Designing a minibinder for a GP-PDE domain protein

The binder covers a surface made mostly of loops, where charged side chains and exposed backbone lie between small hydrophobic patches. This surface belongs to a GP-PDE domain-containing protein from Alphaproteobacteria.

Target sequence: MGSKRVTYPKIIGHRGAAALAPENTLAGFAKAASLGVKMVELDAKLSADGEVVVHHDDTLGRTANGQGPVAQASFAALRALDAGGWFGEAYKGERIPTLAEALDAIAKAGMGVNVEIKPCAGREVETAEKVIAVARAQWKGDGPFQFSSFKRPCLETALAQAPDYERGYLTDNFAEGWLENAQALKCASVNGNFRGYTRERIAATHAAGLLALTYTVNEPAIARQLLANGMDGIITDVPDRMLAL

Starting minibinder, 93 residues: MKFEDLTPNQRRYAYYSFFQYLEYRHPDAFYELLRLFRDHGVFEGVDYDNINAFFDIFEDNPDDFDDDFRDQIERIIFRNYPEEFAEFFEERQ

Backbone model:
């Protein structure tokens, strides 16, 4: 018997469980695990000195108590910041994680992961290469693993250098050629904004042999309709309200 | 937890979820609320006809979600649709 294909769970915790704990932190991943989440999504980018950190924005301020571009901050400077207090007093002291730390925590919690390669401008290939290197060295989990990106150079790099890892094609607007691009990059899925993920586009994605994943859905009735239309996975900030679906 | 106990960023996620709830369960109210936001100038320079851009304010655009913006949207929501917000919030308890 050949190895079984790892299936993606229906519910994927966005940046952990972003409505319940600070996004893109170890506490957020622990929160997702405590709720019974089986897979999380996170954002990976580079510090000035090339450390792969888990952080969504290109600039500091919203989710960490610093200022300025992440790409201009050393890892030491980023590590000194508080990444939890913005969310709530109980989370003061959370740190911006490295990708290595996040992958270790996620694997130990028994969850899969969607690693979004989210480069600062001009660092697309470098970011993809370093994210791939960390994943190869550090990912020890049994759950599903995917690289995703909005940036074609990141997916091209992943296809060329890590073809054994699955890829997710991110699209916000289903611009012309979206399915052809996902197929050319040999992606496992199209990860699209739910507002444009019509029943017809879900069917087209499946007809091309790809999975349909969608973001960011926080209303359970919408998620239920999307799943009834054939959606394979729902990325949500509120996994606590979605897991019963 | 009471709504007034939420931090500004917790309220951001609550509003993102509330507008999805409203759009699905009370679509006439959702589109009237968008019109009210436009008529009151709440989103200077924002095209309310672009639904994705509207939702992005609550998820990823921190410079657009400041104290004045929050006060304005809350005032309009609670004046016009307090029962729908209460229904939404009670379901999340």
């Amino acid at each position: 018997m050949g190895s079984k294909r790892v299936t993606y769970p229906k519910i994927i915790g966005h940046r952990g469980a972003a409505a319940l704990a600070p996004e893109n932190t170890l506490a957020g991943f622990a929160k997702a695990a405590s709720l019974g989440v089986k897979m999380v999504e996170l954002d990976a980018k580079l510090s000035a000195d090339g450390e792969v950190v888990v952080h969504h924005d290109d600039t500091l301020g919203r989710t960490a108590n610093g200022q300025g571009p992440v790409a201009q901050a050393s890892f030491a400077a980023l590590r000194a910041l508080d990444a939890g207090g913005w969310f709530g007093e109980a989370y003061k002291g959370e740190r911006i994680p490295t990708l290595a730390e996040a992958l270790d925590a996620i694997a130990k919690a028994g969850m899969g992961v969607n690693v979004e390669i989210k480069p600062c401008a001009g660092r697309e290939v470098e970011t993809a290469e370093k994210v791939i290197a960390v994943a190869r060295a550090q990912w020890k989990g049994d759950g599903p693993f995917q690289f995703s990106s909005f940036k074609r150079p990141c997916l091209e790099t992943a296809l060329a250098q890590a073809p054994d890892y699955e890829r997710g094609y991110l699209t916000d607007n289903f611009a012309e050629g979206w399915l052809e691009n996902a197929q050319a990059l040999k992606c496992a899925s199209v990860n699209g904004n739910f507002r444009g993920y019509t029943r017809e586009r879900i069917a087209a994605t499946h007809a091309a042999g790809l999975l349909a994943l969608t973001y960011t859905v926080n209303e359970p009735a919408i998620a239920r309709q999307l799943l009834a239309n054939g959606m394979d996975g729902i990325i949500t900030d509120v996994p606590d309200r979605m897991l019963a679906l | 937890m009471k709504f007034e106990d939420l931090t500004p960023n917790q309220r951001r996620y609550a509003y993102y979820s509330f507008f999805q709830y409203l759009e699905y369960r009370h679509p006439d109210a959702f589109y009237e609320l968008l019109r009210l936001f436009r008529d009151h100038g709440v989103f200077e320079g924002v095209d309310y006809d672009n639904i994705n851009a509207f939702f992005d304010i609550f998820e990823d655009n921190p410079d657009d979600f400041d104290d004045d913006f929050r006060d304005q949207i809350e005032r309009i929501i609670f004046r016009n649709y307090p029962e729908e917000f209460a229904e939404f919030f009670e379901e999340r308890q």

The binder makes most of its contacts through its first helix, its third helix and the loop that follows. All structures and binding outcomes here are computer predictions, not measurements. Each variant edits the binder and is compared with the baseline, the best design so far.

Q: What happens with glutamine 20 to methionine and proline 62 to lysine?

A: Predicted affinity decreases sharply, and the binder cannot be placed reliably. Gln20, in the first helix, hydrogen-bonds to the target backbone at Thr216, Asn218 and Glu219, a role methionine is unlikely to fill. Lysine may also be repelled by target Arg62, against which the proline rests.

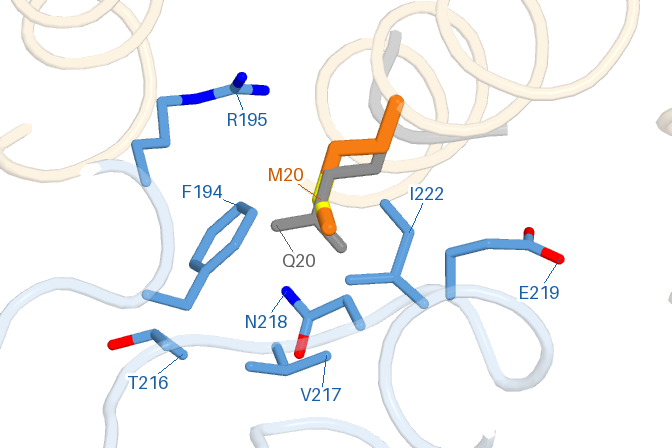
Glutamine 20 to methionine near target Thr216, Asn218 and Glu219, with the old side chain gray, the new one orange and target residues blue. These views use one predicted model apiece and draw its polar contacts as dashes; the text follows the consensus of the predictions, so the two can differ.

Q: How about arginine 12 to glutamine with glutamine 20 to lysine?

A: This variant ranks far worse, with no dependable bound structure. Removing a positive charge near target Arg62 looks harmless, so suspicion falls on lysine, which cannot both donate and accept hydrogen bonds as glutamine does.

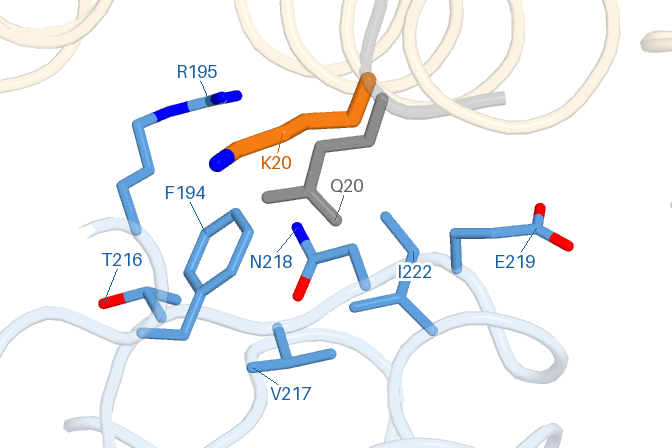
Glutamine 20 to lysine, overlaid on the baseline pose, near target Phe194 and Asn218.

Q: What follows from tyrosine 21 to tryptophan and glutamate 59 to aspartate?

A: The variant comes out ahead in the prediction and becomes the baseline. Either ring lies against target Glu219. In the loop, the shorter Asp59 keeps the hydrogen bond to target Thr216, adds one from its backbone to target Arg15, and no longer sits close to target Asp237, possibly easing repulsion.

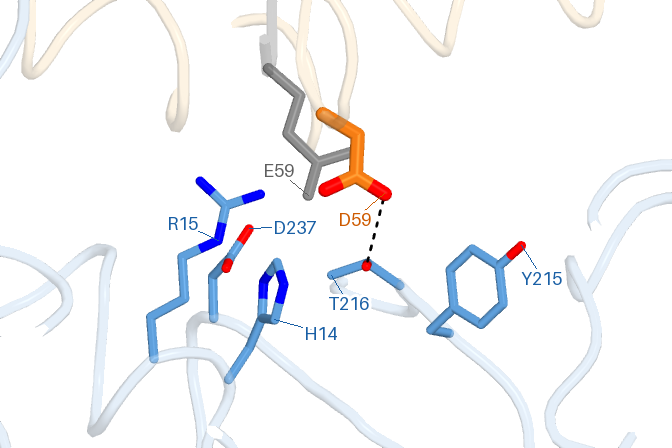
Glutamate 59 to aspartate near target Arg15, Thr216 and Asp237.

Q: And aspartate 59 to serine with arginine 92 to methionine?

A: A much weaker binder is expected. Serine loses the hydrogen bonds to target Arg15 and Thr216, a plausible cause. Met92, in the last helix, still touches target Arg241 but gives up a salt bridge to target Glu219.

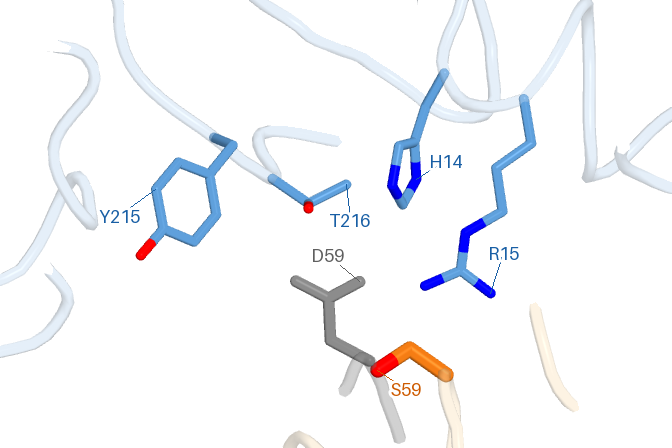
Aspartate 59 to serine near target Arg15 and Thr216.

Q: What do aspartate 56 to asparagine and aspartate 60 to glutamate do?

A: Predicted affinity increases, and both edits are kept. Both aspartates sit near the target's negative Asp172, whereas neutral Asn56 hydrogen-bonds to it. The longer Glu60 trades a salt bridge with target Arg15 for one with Lys118 and bonds to His56, though it nears the target's Glu116. Less repulsion around Asp172 may explain the gain.

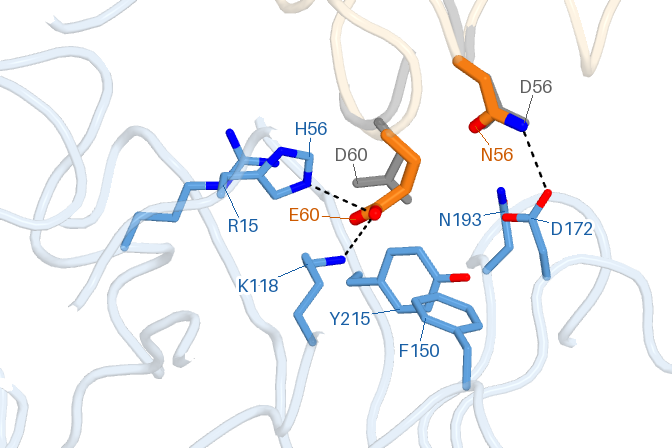
Aspartate 60 to glutamate and aspartate 56 to asparagine near target His56, Lys118 and Asp172.

Q: How do asparagine 9 to glycine and arginine 25 to tyrosine fare?

A: The variant ranks about the same, so the baseline stays. Glycine gives up most of the contact with target Trp86, and neither residue at binder position 25 engages the target much. Both positions seem peripheral.

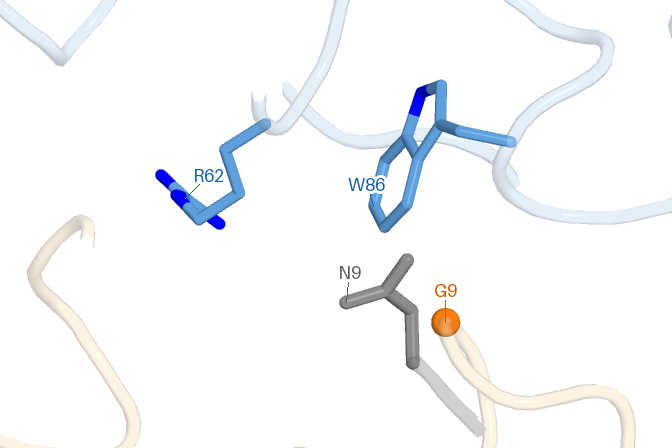
Asparagine 9 to glycine near target Arg62 and Trp86.

Q: What about glutamine 20 to aspartate and glutamate 60 to leucine?

A: This pair falls far behind in the prediction, leaving the binder's placement uncertain. Aspartate is shorter than glutamine and lacks its hydrogen-bond donor, while leucine cannot form a salt bridge with target Lys118. Either could be responsible.

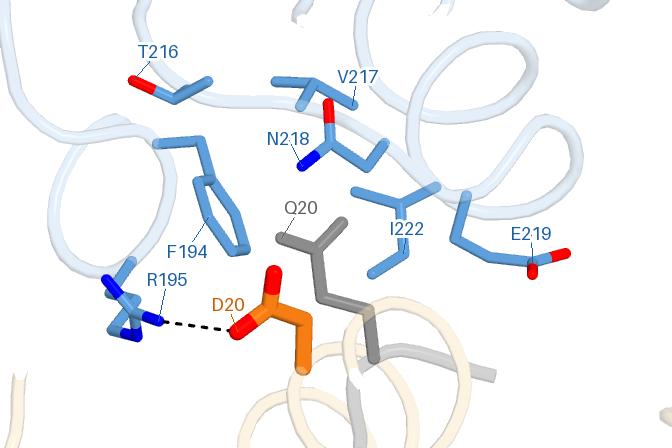
Glutamine 20 to aspartate near target Thr216, Asn218 and Glu219.

Q: What comes of tyrosine 13 to phenylalanine and asparagine 52 to serine?

A: The variant is expected to be a weaker binder. Phe13 still rests on target Ala18, Ala19 and Asp237 but lacks the hydroxyl that bonds to target Glu23. Ser52, in the third helix, loses a hydrogen bond to target Asp172. One or both bonds probably matter.

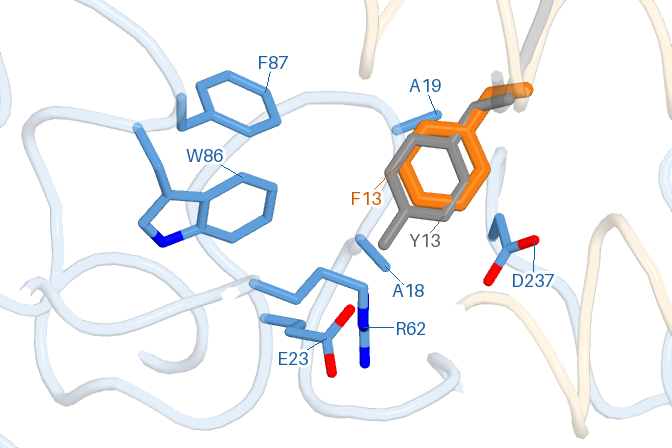
Tyrosine 13 to phenylalanine near target Ala18, Ala19 and Glu23.

Q: How do glutamine 10 to methionine, arginine 12 to tyrosine and arginine 92 to aspartate combine?

A: They rank far worse and yield no trustworthy complex. Methionine cannot reproduce Gln10's hydrogen bond to the backbone of target Phe87, and Asp92 could be repelled by target Glu219, but the cause remains unresolved.

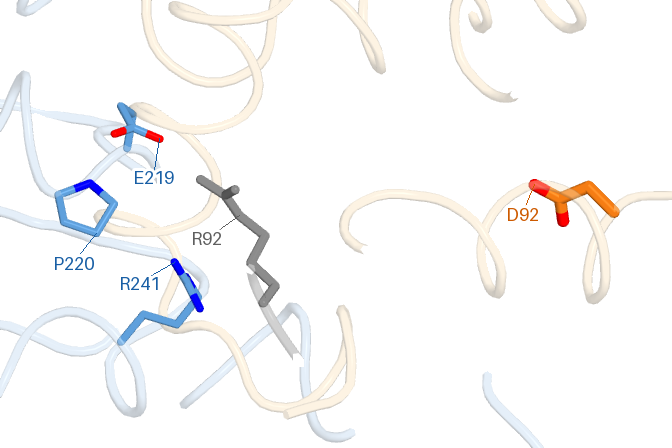
Arginine 92 to aspartate, overlaid on the baseline pose, near target Glu219 and Arg241.

Q: And asparagine 9 to arginine with glutamate 23 to arginine?

A: Predicted affinity decreases steeply. Arg9 keeps the contact with target Trp86. The likelier cause is the charge reversal at the binder's Glu23, which breaks its salt bridge with target Arg195.

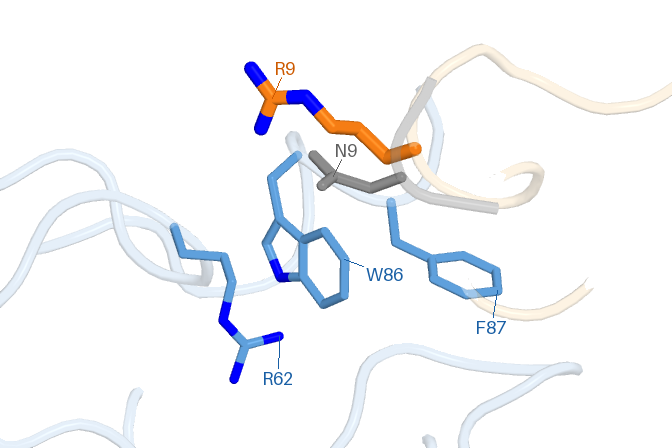
Asparagine 9 to arginine near target Arg62, Trp86 and Phe87.

Q: What happens with threonine 7 to methionine and glutamine 20 to tyrosine?

A: The variant ranks far worse, without a reliable binding position. Thr7 only grazes target Trp86 and Phe87, so a bulky ring disrupting Gln20's bonds to the target backbone seems the likelier explanation.

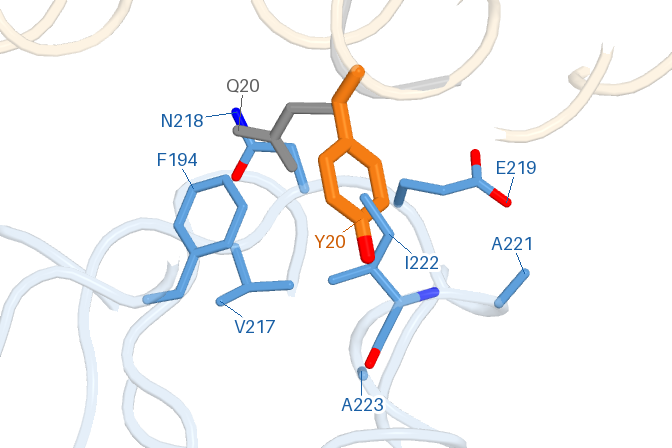
Glutamine 20 to tyrosine, overlaid on the baseline pose, near target Phe194, Asn218 and Ile222.

Q: What about arginine 12 to leucine, tyrosine 16 to aspartate and tyrosine 24 to valine?

A: These first-helix edits are expected to give a much weaker binder. Tyr16 lies against target Thr216 and bonds to its backbone. Asp16 bonds to target Asn218 instead and brings negative charge near target Asp237, probably a poor exchange. Leu12 makes no lasting contact, and Val24 retains only target Ile222.

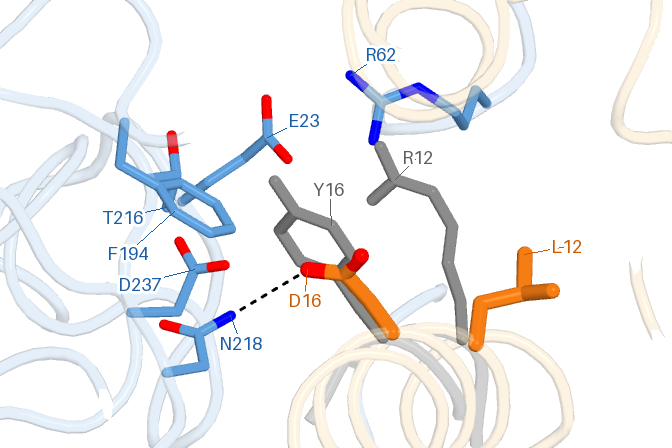
Tyrosine 16 to aspartate and arginine 12 to leucine near target Arg62, Thr216 and Asp237.

Q: How do asparagine 9 to aspartate and glutamine 20 to lysine fare?

A: They come out far behind in the prediction, with no convincing bound arrangement. Asp9 would put a charge beside target Trp86, but Lys20 now accompanies this outcome with different partner edits, which points toward the loss of glutamine.

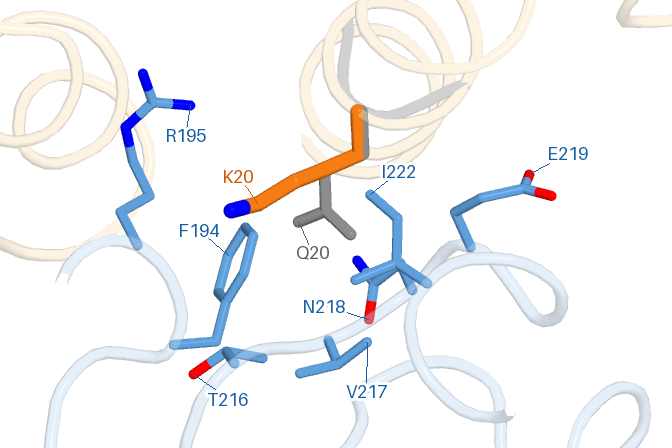
Glutamine 20 to lysine, overlaid on the baseline pose, near target Thr216 and Glu219.

Q: What follows from tyrosine 24 to histidine and asparagine 56 to tyrosine?

A: Predicted affinity decreases greatly. His24 keeps target Ala221 and Ile222 but loses Gln225. Tyr56 finds no stable partner, and the lost hydrogen bond to target Asp172 may be the larger cost.

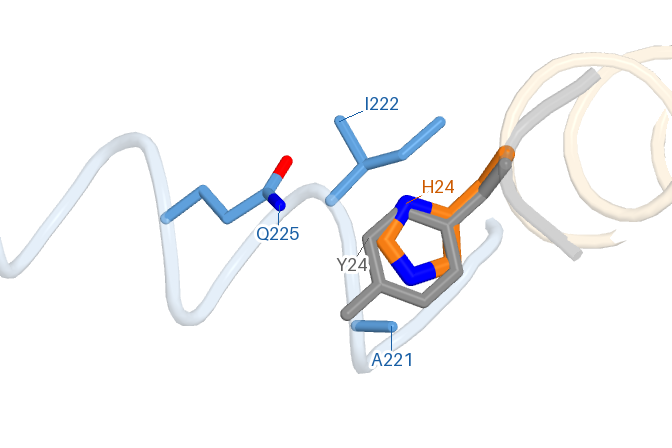
Tyrosine 24 to histidine near target Ala221, Ile222 and Gln225.

Q: And tyrosine 24 to valine with aspartate 63 to glutamate?

A: This variant ranks better and becomes the baseline. Compact, hydrophobic valine still covers target Ala221 and Ile222. Glu63 remains near the target's negative Asp57 but now hydrogen-bonds to its Thr59 and the backbone of its Asp58, suggesting that the extra reach helps.

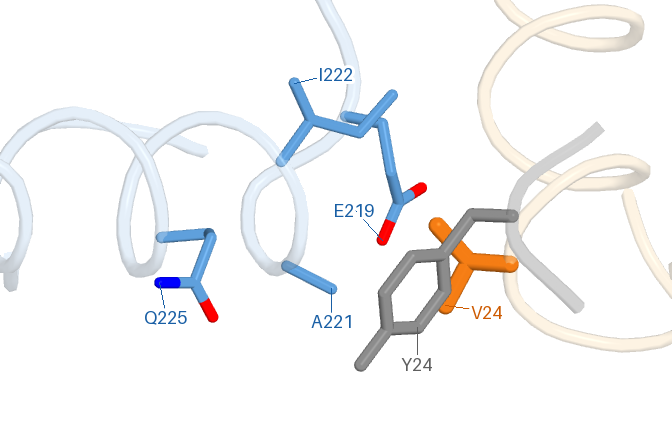
Tyrosine 24 to valine near target Ala221 and Ile222.

Q: What do asparagine 9 to glycine, arginine 12 to methionine and arginine 92 to tyrosine do?

A: A stronger binder is expected, and all three edits carry forward. The new residues make only glancing contact. Removing the arginines costs salt bridges to target Glu23 and Glu219 but may relieve repulsion from target Arg15, Arg62 and Arg241. Binder Thr7 also settles against target Phe87 and bonds to its backbone.

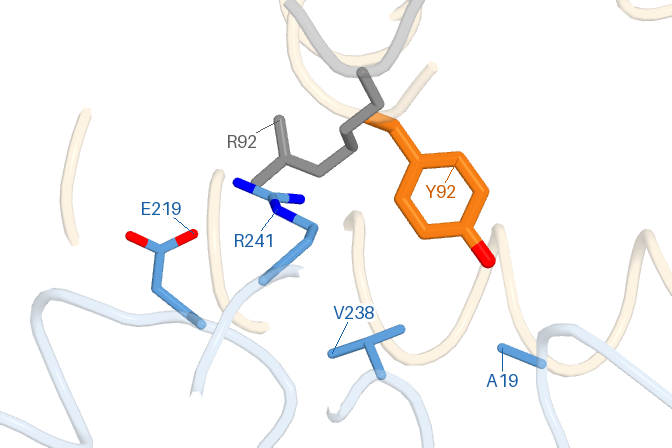
Arginine 92 to tyrosine near target Ala19, Val238 and Arg241.

Q: What comes of tyrosine 13 to methionine, asparagine 52 to phenylalanine and glutamate 91 to aspartate?

A: The variant ranks far worse, and its placement is unreliable. The new side chains cannot replace the hydrogen bonds from Tyr13 to target Glu23 or from Asn52 to target Asp172 and Asn193. Glu91 merely brushes target Arg241 and probably matters less.

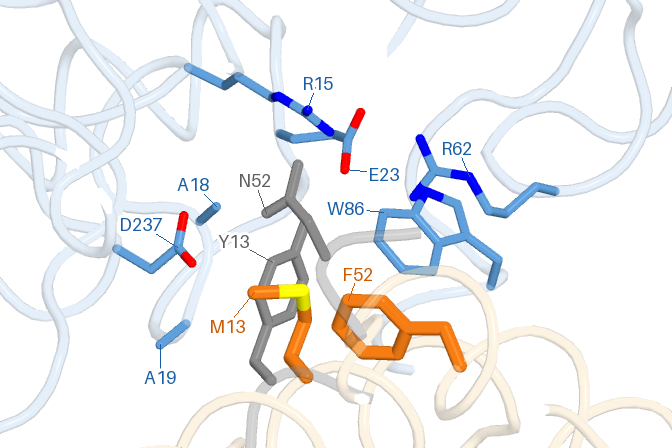
Tyrosine 13 to methionine and asparagine 52 to phenylalanine, with target Ala18, Ala19, Glu23 and Asp237.

The best design is the baseline that gains Gly9, Met12 and Tyr92 on top of Trp21, Val24, Asn56, Asp59, Glu60 and Glu63. It ranks far better than the start, with a confidently predicted interface.

Final sequence: MKFEDLTPGQRMYAYYSFFQWLEVRHPDAFYELLRLFRDHGVFEGVDYDNINAFFNIFDENPEDFDDDFRDQIERIIFRNYPEEFAEFFEEYQ

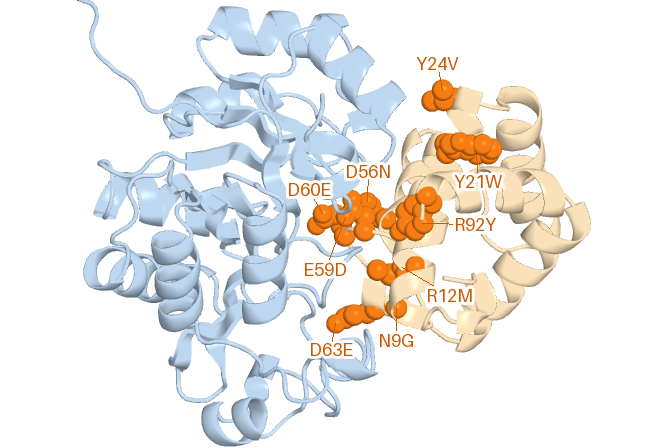
The final complex, with the target pale blue, the binder pale orange and side chains that differ from the start as orange spheres.

Because the edits come in groups, each position's role is an inference. On the binder's first helix, the predictions favor glutamine at 20 to bond with exposed target backbone, tyrosine at 13 for both ring and hydroxyl, and an acid at 23 facing target Arg195. A small hydrophobic residue can suffice at 24. On the third helix, they favor neutral amides at 52 and 56 beside target Asp172. In the following loop, they favor acids of matched length: aspartate at 59 for target Thr216, and glutamates at 60 and 63 to reach target Lys118 and Thr59.

The predictions argue against replacing binder Gln20, putting large rings at 52 or 56, or adding an acid at 16 near target Asp237. At binder positions 12 and 92, where the target presents both charges, they lean toward uncharged side chains.